An aspartate in a loop of the DUF2442 domain-containing protein lies at the heart of this binding site, between a helix on one side and more acidic loops on the other. A helical minibinder of 92 residues rests across it.

Target sequence: MTDIEYVDVVAVKALPDFHLWVRFSNGHEGVRDFRPLIAEGGPMAAQLRDAAVFNGVYVNDDVPAWPNGYEIDATNLHLKMMQEGLLIKTEAAE

Starting binder: SPGRAVFRNPEFQEAARQLAEIVVRMMYESDNPEHEHVFVRFHRVRKAIEALDAERARLAIEDRIETLENNDFPYREEQLRLLRRLLELVQN

Predicted starting complex, target first:
Amino acid sequence: MTDIEYVDVVAVKALPDFHLWVRFSNGHEGVRDFRPLIAEGGPMAAQLRDAAVFNGVYVNDDVPAWPNGYEIDATNLHLKMMQEGLLIKTEAAE
Amino acid sequence: SPGRAVFRNPEFQEAARQLAEIVVRMMYESDNPEHEHVFVRFHRVRKAIEALDAERARLAIEDRIETLENNDFPYREEQLRLLRRLLELVQN
Repeated sequence: MTDIEYVDVVAVKALPDFHLWVRFSNGHEGVRDFRPLIAEGGPMAAQLRDAAVFNGVYVNDDVPAWPNGYEIDATNLHLKMMQEGLLIKTEAAE
Repeated sequence: SPGRAVFRNPEFQEAARQLAEIVVRMMYESDNPEHEHVFVRFHRVRKAIEALDAERARLAIEDRIETLENNDFPYREEQLRLLRRLLELVQN
């Protein structure tokens, strides 16, 4: 049941229309639409509908974080993106 | 360092393993974005353990206990029992 790959987020990039590009420590990367999370993720996540806040995304202690203090888990993000078919595996440049 | 020995304690390792199993189960079962509060707090516990930093681990464990005491998340009582055991071990 618990054969999950624990990963860290190593890079993020905000894209138009509340999409986020994410690269993980295992070499996977992809783009996810964050509009559902913003709509349904509670008061802290709802603040990300301000584009200035969303676009301020950065990596904090190996997870995506936003200037309002909202953070999301790296391993769960990876799992959800895999289930949604959003990940590709690329070899990291040296 | 006196604080690092707790991470080699078999009781600590087993409780941490059981907590991880519960959190991963939640990840597979959950479509509720509010559950991120549990997942990201587990990430903080994991990072403190990887750093062998007992004080950081204590603070992360306490924060997660507070979150679970004030909210009704899945597996709440099982998580609280395990977290309270981890806290006891990291403080001694």

All structures and binding effects here are computed, not measured, and may be mistaken.

That aspartate is the target's Asp73, and the binder's third helix runs past it, presenting Glu36, Phe39 and Val40. Farther along, the binder's Arg46 and Lys47 meet the target's Asp8, while its second helix reaches the target's Ile4, Asn76 and Leu79. Each mutant is compared with the template, the best design so far, which is initially the starting binder.

Scoring lysine in place of Glu34, tryptophan in place of His43 and valine in place of Arg56 suggests poorer binding to the target. Lys34 still touches the target's Gly41. Trp43 lies against the target's Asp61 and Val63 but lacks the histidine's hydrogen bond to the Asp61 backbone, and Val56 cannot keep the arginine's salt bridge to that aspartate. Losing both polar links is a plausible cost, though the replacements are not separated. The template stays.

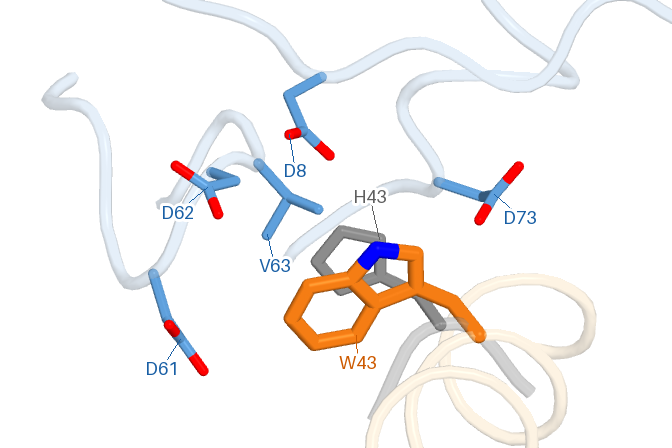
Tryptophan in place of His43 near the target's Asp61, Asp62 and Val63, with the old side chain gray, the new one orange and target residues blue. Here and below, any dashes link polar atoms that lie close in one sampled model; the text counts only contacts that most of the models share.

Predicted affinity with valine in place of Pro33 stands above that of the template. Near the start of the third helix, valine keeps the proline's contacts with the target's Leu37 and Gly41 and gives up Glu40. The binder's Arg46 gains a hydrogen bond to the backbone of the target's Val7, so a small shift in seating may be what helps. This mutant becomes the template.

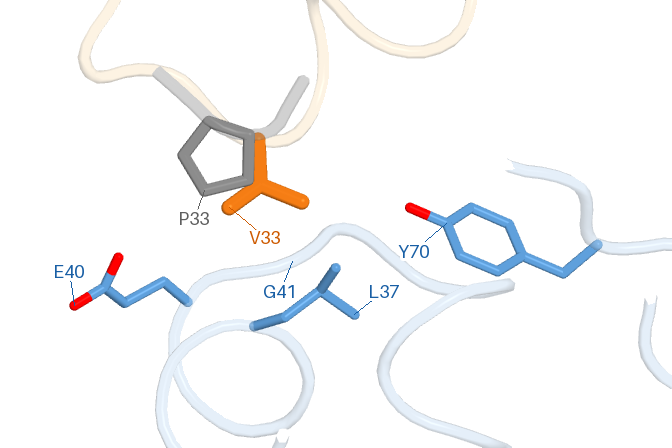
Valine in place of Pro33, beside the target's Leu37, Glu40, Gly41 and Tyr70.

When asparagine goes in place of Asp31, modelled affinity for the target holds. Neither side chain makes a lasting target contact from this binder loop, so the charge appears to matter little. Asp31 is kept.

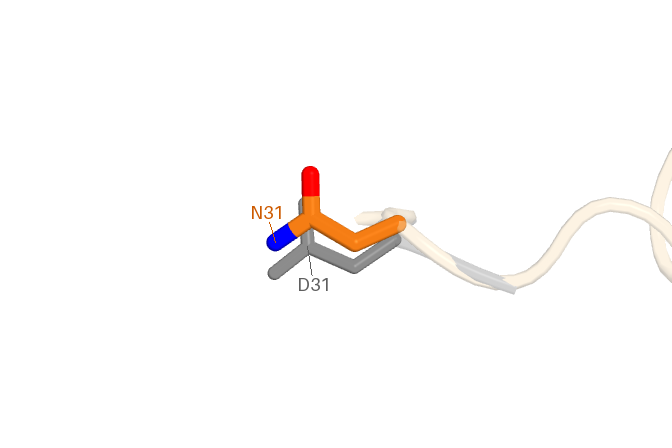
Asparagine in place of Asp31, with no target residue near enough to draw.

Bearing tyrosine in place of Glu21, tryptophan in place of Glu36 and histidine in place of Arg46, the binder is predicted to bind much less strongly. Tyr21 settles against the target's Met1, previously only grazed. Trp36 spreads over the target's Arg32, Leu37, Ile72, Leu77 and Lys80 and has a backbone link to Asp73, but lacks the glutamate's hydrogen bond to Asn76. His46 keeps the target's Tyr6 while losing the Asp8 salt bridge and the Val7 hydrogen bond. The added surface seems a poor trade for these polar contacts, and nothing is carried forward.

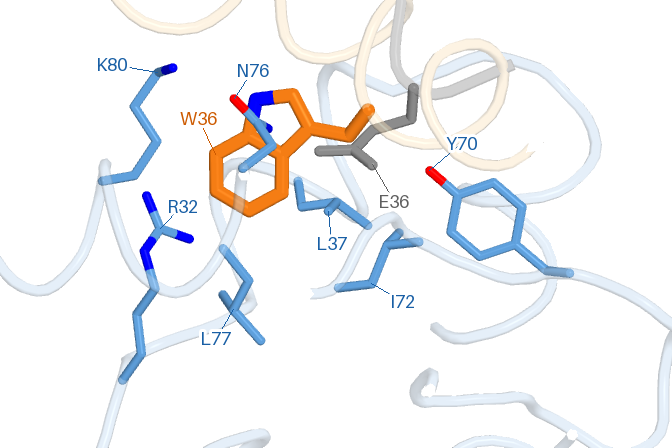
Tryptophan in place of Glu36, among the target's Arg32, Leu37, Ile72, Asn76, Leu77 and Lys80.

Computed binding with valine in place of Thr67 is about the same. This position in the fourth helix has no regular target contact with either residue. A new touch between the binder's Tyr28 and the target's Met1 brings no evident benefit, and Thr67 stays.

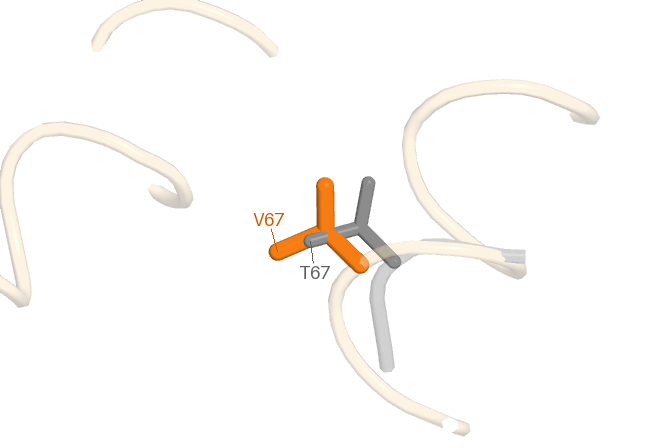
Valine in place of Thr67, too far from the target for any of its residues to appear.

Scoring phenylalanine in place of Arg17, leucine in place of Glu34 and lysine in place of Phe39 suggests far poorer binding. Position 17 stays off the interface. Leu34 touches the target's Gly41 but cannot make the glutamate's hydrogen bond to the Gly42 backbone. Lys39 still lies on the target's Asp73 and Asn76, though a flexible, charged chain may cover them less well than a flat ring. A new salt bridge from the binder's Asp31 to the target's Lys80 does not rescue the mutant, which is dropped.

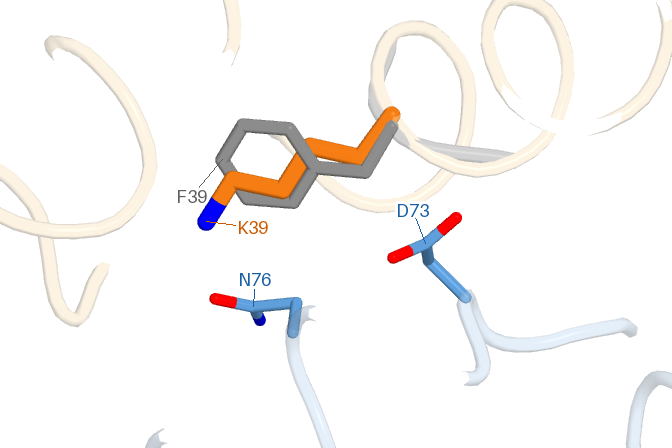
Lysine in place of Phe39, against the target's Asp73 and Asn76.

Predicted affinity with glutamine in place of Val40 falls far below the template's. The valine nestles among the target's Val63, Glu71, Ile72 and Asp73, whereas glutamine reaches only Glu71. The binder's Glu36 and Glu34 also lose their hydrogen bonds to the target's Asn76 and Gly42. A longer, polar side chain probably fits this spot badly and unsettles the helix around it. Val40 stays.

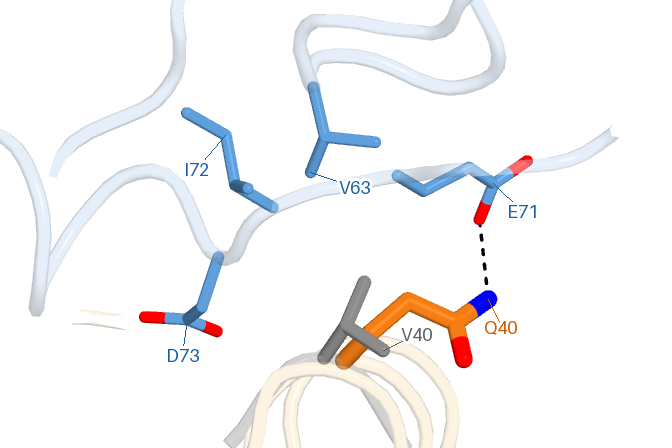
Glutamine in place of Val40, near the target's Val63, Glu71, Ile72 and Asp73.

With phenylalanine in place of Tyr28, modelled affinity holds steady. The ring, on the second helix, still rests on the target's Leu79 and now also meets Thr2. The hydroxyl appears dispensable, but without a gain the template keeps its tyrosine.

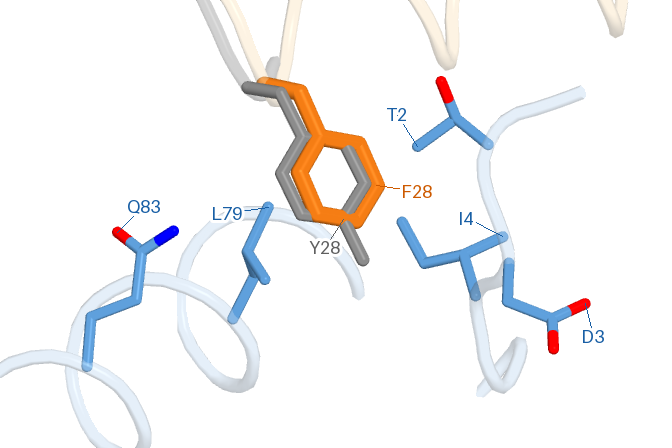
Phenylalanine in place of Tyr28, with the target's Thr2, Ile4 and Leu79 nearby.

Bearing phenylalanine in place of both Tyr28 and Arg44, and tyrosine in place of Lys47, the binder is expected to bind far less strongly. It has no reliable modelled placement, so new contacts cannot be read. In the template, Arg44 pairs with the target's Glu71, and Lys47 with its Asp8 and Asp62. Since Phe28 alone is neutral, the likely cause is removing these positive charges from an acidic surface. The template is unchanged.

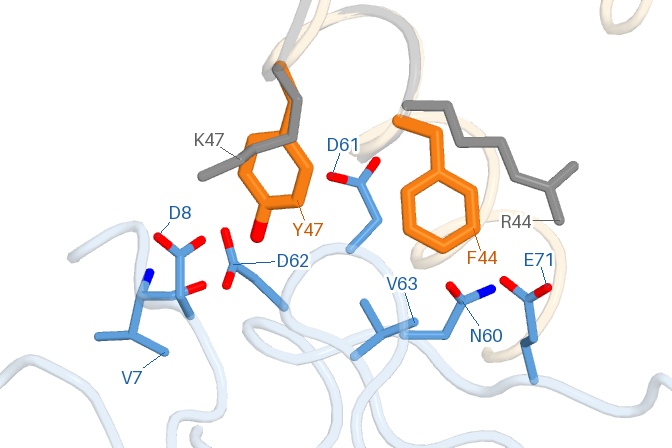
Tyrosine in place of Lys47 and phenylalanine in place of Arg44, laid onto the earlier design's pose near the target's Asp8, Asp62 and Glu71.

Computed binding with valine in place of Glu36 is much weaker. The glutamate lies along the target's Ile72 and hydrogen-bonds to Asn76 and the Asp73 backbone. Valine is short and nonpolar, and only brushes the target's Tyr70, Glu71 and Ile72. The binder's Ala20 gains contact with the target's Tyr6, but this apparently cannot make up for the lost anchor. Glu36 stays.

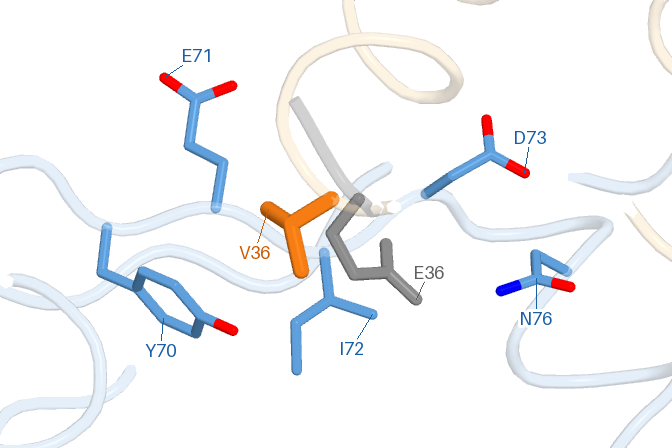
Valine in place of Glu36, facing the target's Tyr70, Glu71, Ile72, Asp73 and Asn76.

Scoring isoleucine in place of Glu36 suggests poorer binding. Isoleucine holds no lasting target contact, and the hydrogen bonds to the target's Asp73 and Asn76 vanish again. The contacts do not explain why the drop is smaller than with valine, but both results point to a need for polar reach here. The replacement is dropped.

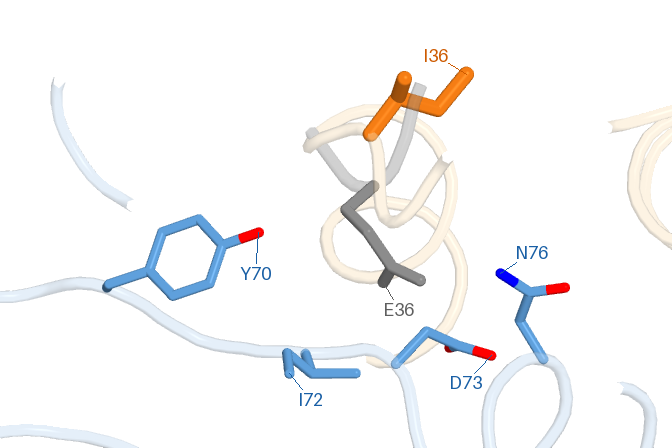
Isoleucine in place of Glu36, near the target's Ile72, Asp73 and Asn76.

With isoleucine in place of Val40, arginine in place of Lys47 and glutamine in place of Arg56, predicted affinity stands far below the template's. Ile40 keeps the target's Val63 and Glu71 but loses Ile72 and Asp73, perhaps because the extra carbon holds the helix away. Arg47 preserves the salt bridges to the target's Asp8 and Asp62, while Gln56 gives up the one to Asp61. The blame cannot be apportioned, and none is kept.

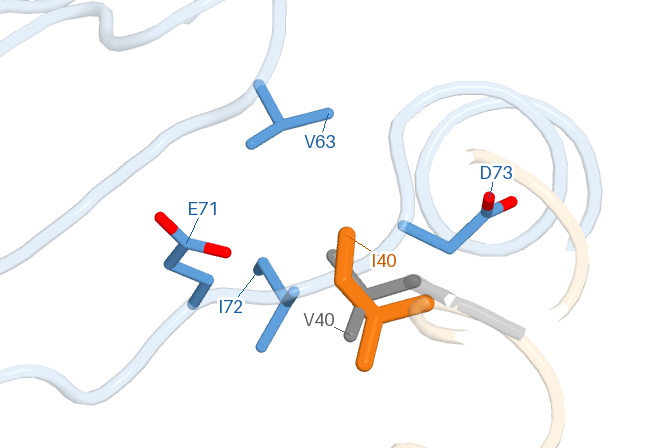
Isoleucine in place of Val40, beside the target's Val63, Glu71, Ile72 and Asp73.

When proline goes in place of Val33, leucine in place of Ile61 and phenylalanine in place of Arg64, modelled affinity rises. The restored proline touches the target's Leu37, Gly41 and once more Glu40, and its backbone now hydrogen-bonds to Tyr70. The binder's Ser30 gains a backbone hydrogen bond to the target's Lys80, and its Arg44 a salt bridge to Asp61, although its Arg46 lets go of Val7 and Asp8. Binder positions 61 and 64, in the fourth helix, make no sustained target contact before or after, so they may act through the packing of the binder's own helices. All three replacements enter the template.

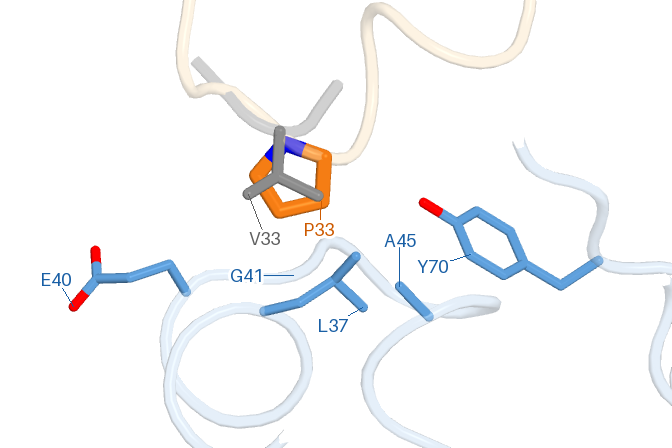
Proline in place of Val33, beside the target's Leu37, Glu40, Gly41 and Tyr70.

Bearing histidine in place of Tyr28, the binder is predicted to bind with about unchanged strength. The smaller ring still leans on the target's Leu79, so this contact seems to accept several aromatic side chains. Tyr28 stays.

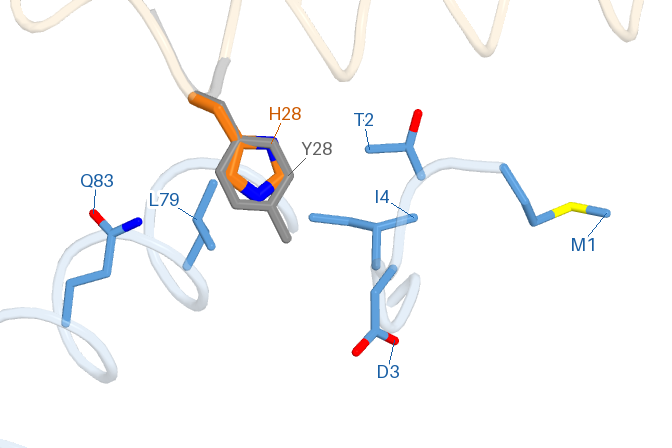
Histidine in place of Tyr28, near the target's Ile4, Leu79 and Gln83.

Computed binding with glutamine in place of Glu36, glutamate in place of Arg44 and tyrosine in place of Lys47 is far weaker. No dependable pose emerges. In the template, Glu36 bonds to the target's Asp73 and Asn76, Arg44 pairs with its Asp61 and Glu71, and Lys47 with its Asp8 and Asp62. Reversing one positive charge and removing the other probably repels this acidic patch, and the glutamine's share is unknown. The mutant is dropped.

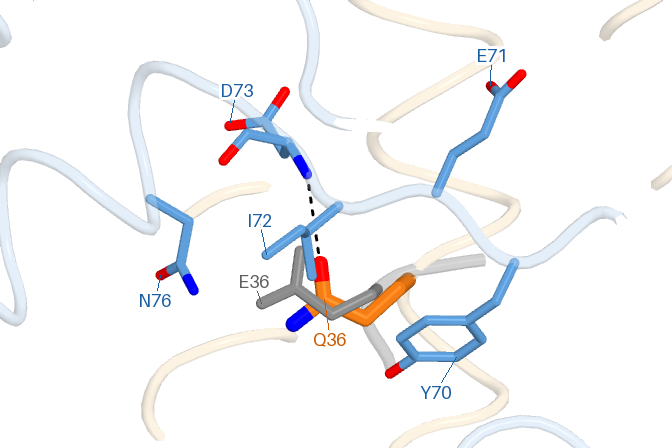
Glutamine in place of Glu36, with the target's Tyr70, Ile72, Asp73 and Asn76.

Scoring alanine in place of Tyr28, aspartate in place of Glu36 and valine in place of Phe39 suggests poorer binding. Ala28 leaves the target's Leu79 for Met1. Asp36 keeps both hydrogen bonds, but the shorter chain puts its charge close to the like charge of the target's Asp73. Val39 retains the target's Asp73 and loses Asn76. Repulsion and reduced packing may both contribute, and the template stands.

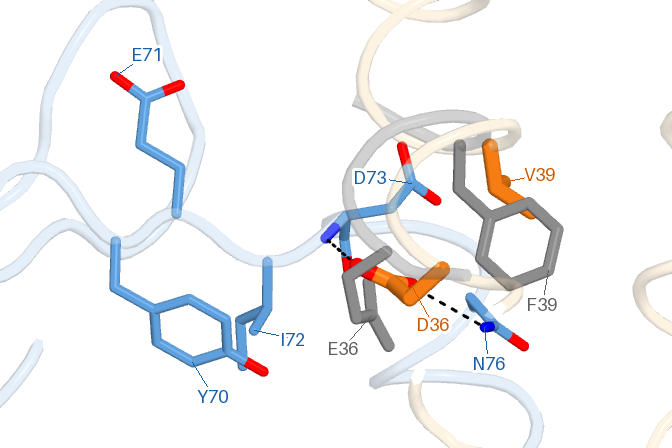
Aspartate in place of Glu36 and valine in place of Phe39, around the target's Ile72, Asp73 and Asn76.

Predicted affinity with leucine in place of Met27 sits below the template's. Both residues touch the target's Asn76 and make a backbone hydrogen bond to Lys80, so the local contacts do not explain the drop. Elsewhere, the binder's Ser30 loses the target's Lys80, Val24 loses Tyr6 and Pro33 loses Glu40, hinting that the branched side chain shifts the binder. Met27 stays.

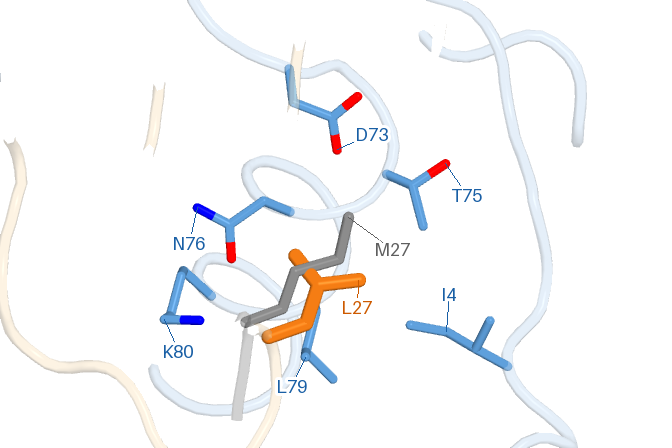
Leucine in place of Met27, near the target's Thr75, Asn76, Leu79 and Lys80.

With tyrosine in place of Glu21, serine in place of Pro33 and leucine in place of His43, modelled affinity falls sharply. The binder finds no trustworthy placement. Glu21 only skims the target's Thr2 in the template, so the likelier costs are the proline's packing on the target's Leu37, Glu40 and Gly41 and the histidine's hydrogen bond to its Asp61 backbone. None is carried forward.

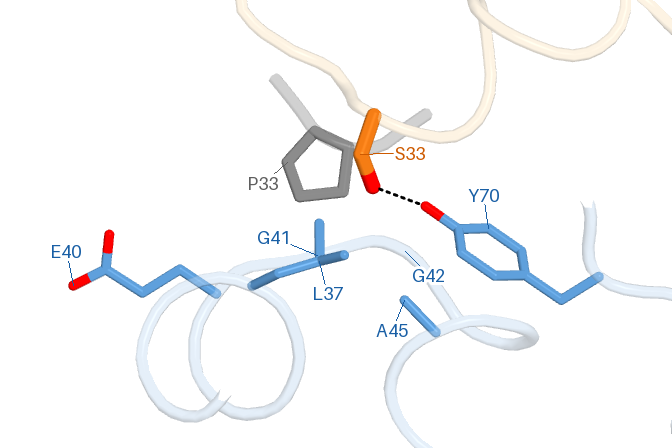
Serine in place of Pro33, near the target's Leu37, Glu40, Gly41 and Tyr70.

Bearing serine in place of Val40, the binder is expected to bind less strongly. Valine sits against the target's Glu71, Ile72 and Asp73, while serine only grazes Glu71 and Asp73. The binder's Pro33 and Glu36 also lose the target's Tyr70. A small polar group seems to leave this spot underfilled, and Val40 stays.

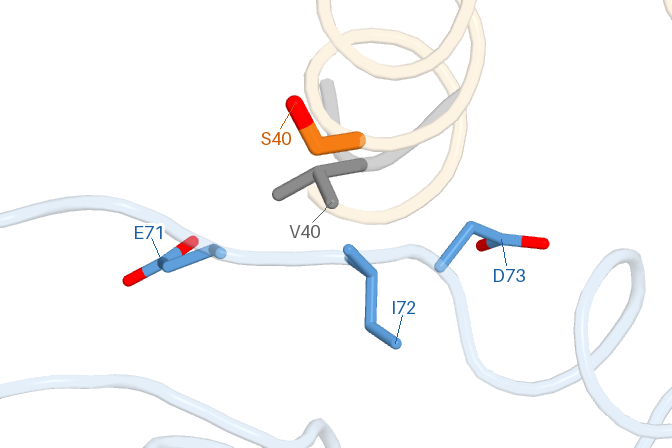
Serine in place of Val40, facing the target's Glu71, Ile72 and Asp73.

The best design overall is the template carrying Pro33, Leu61 and Phe64: SPGRAVFRNPEFQEAARQLAEIVVRMMYESDNPEHEHVFVRFHRVRKAIEALDAERARLALEDFIETLENNDFPYREEQLRLLRRLLELVQN

Its modelled interface is confident, and its predicted binding is far better than the starting binder's. Because proline returns at position 33, it differs from the start only by Leu61 and Phe64. That pair therefore accounts for the net gain, apparently indirectly, though neither is tested alone.

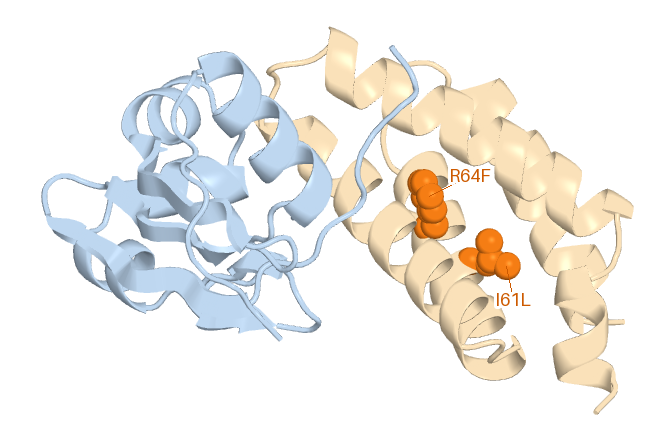
The final complex, with the target pale blue, the binder pale orange and the side chains that differ from the start as orange spheres.

Against this target, the predictions favor a binder anchored by its third helix. The clearest needs are glutamate at position 36, to reach the target's Asn76 and Asp73 backbone, and a compact, nonpolar valine at 40, against the target's Glu71 to Asp73. Single replacements also support methionine at 27 and a small nonpolar residue at 33, while position 28 accepts any of the rings tried. Combined replacements suggest, less firmly, keeping Phe39 over the target's Asp73 and Asn76, His43 by its Asp61, and positive side chains at 44, 46 and 47 along its acidic face. The predictions disfavor branched hydrophobic residues at 36, polar residues at 40 and stripping those positive charges. They also reward attention to binder positions 61 and 64, which lie away from the interface.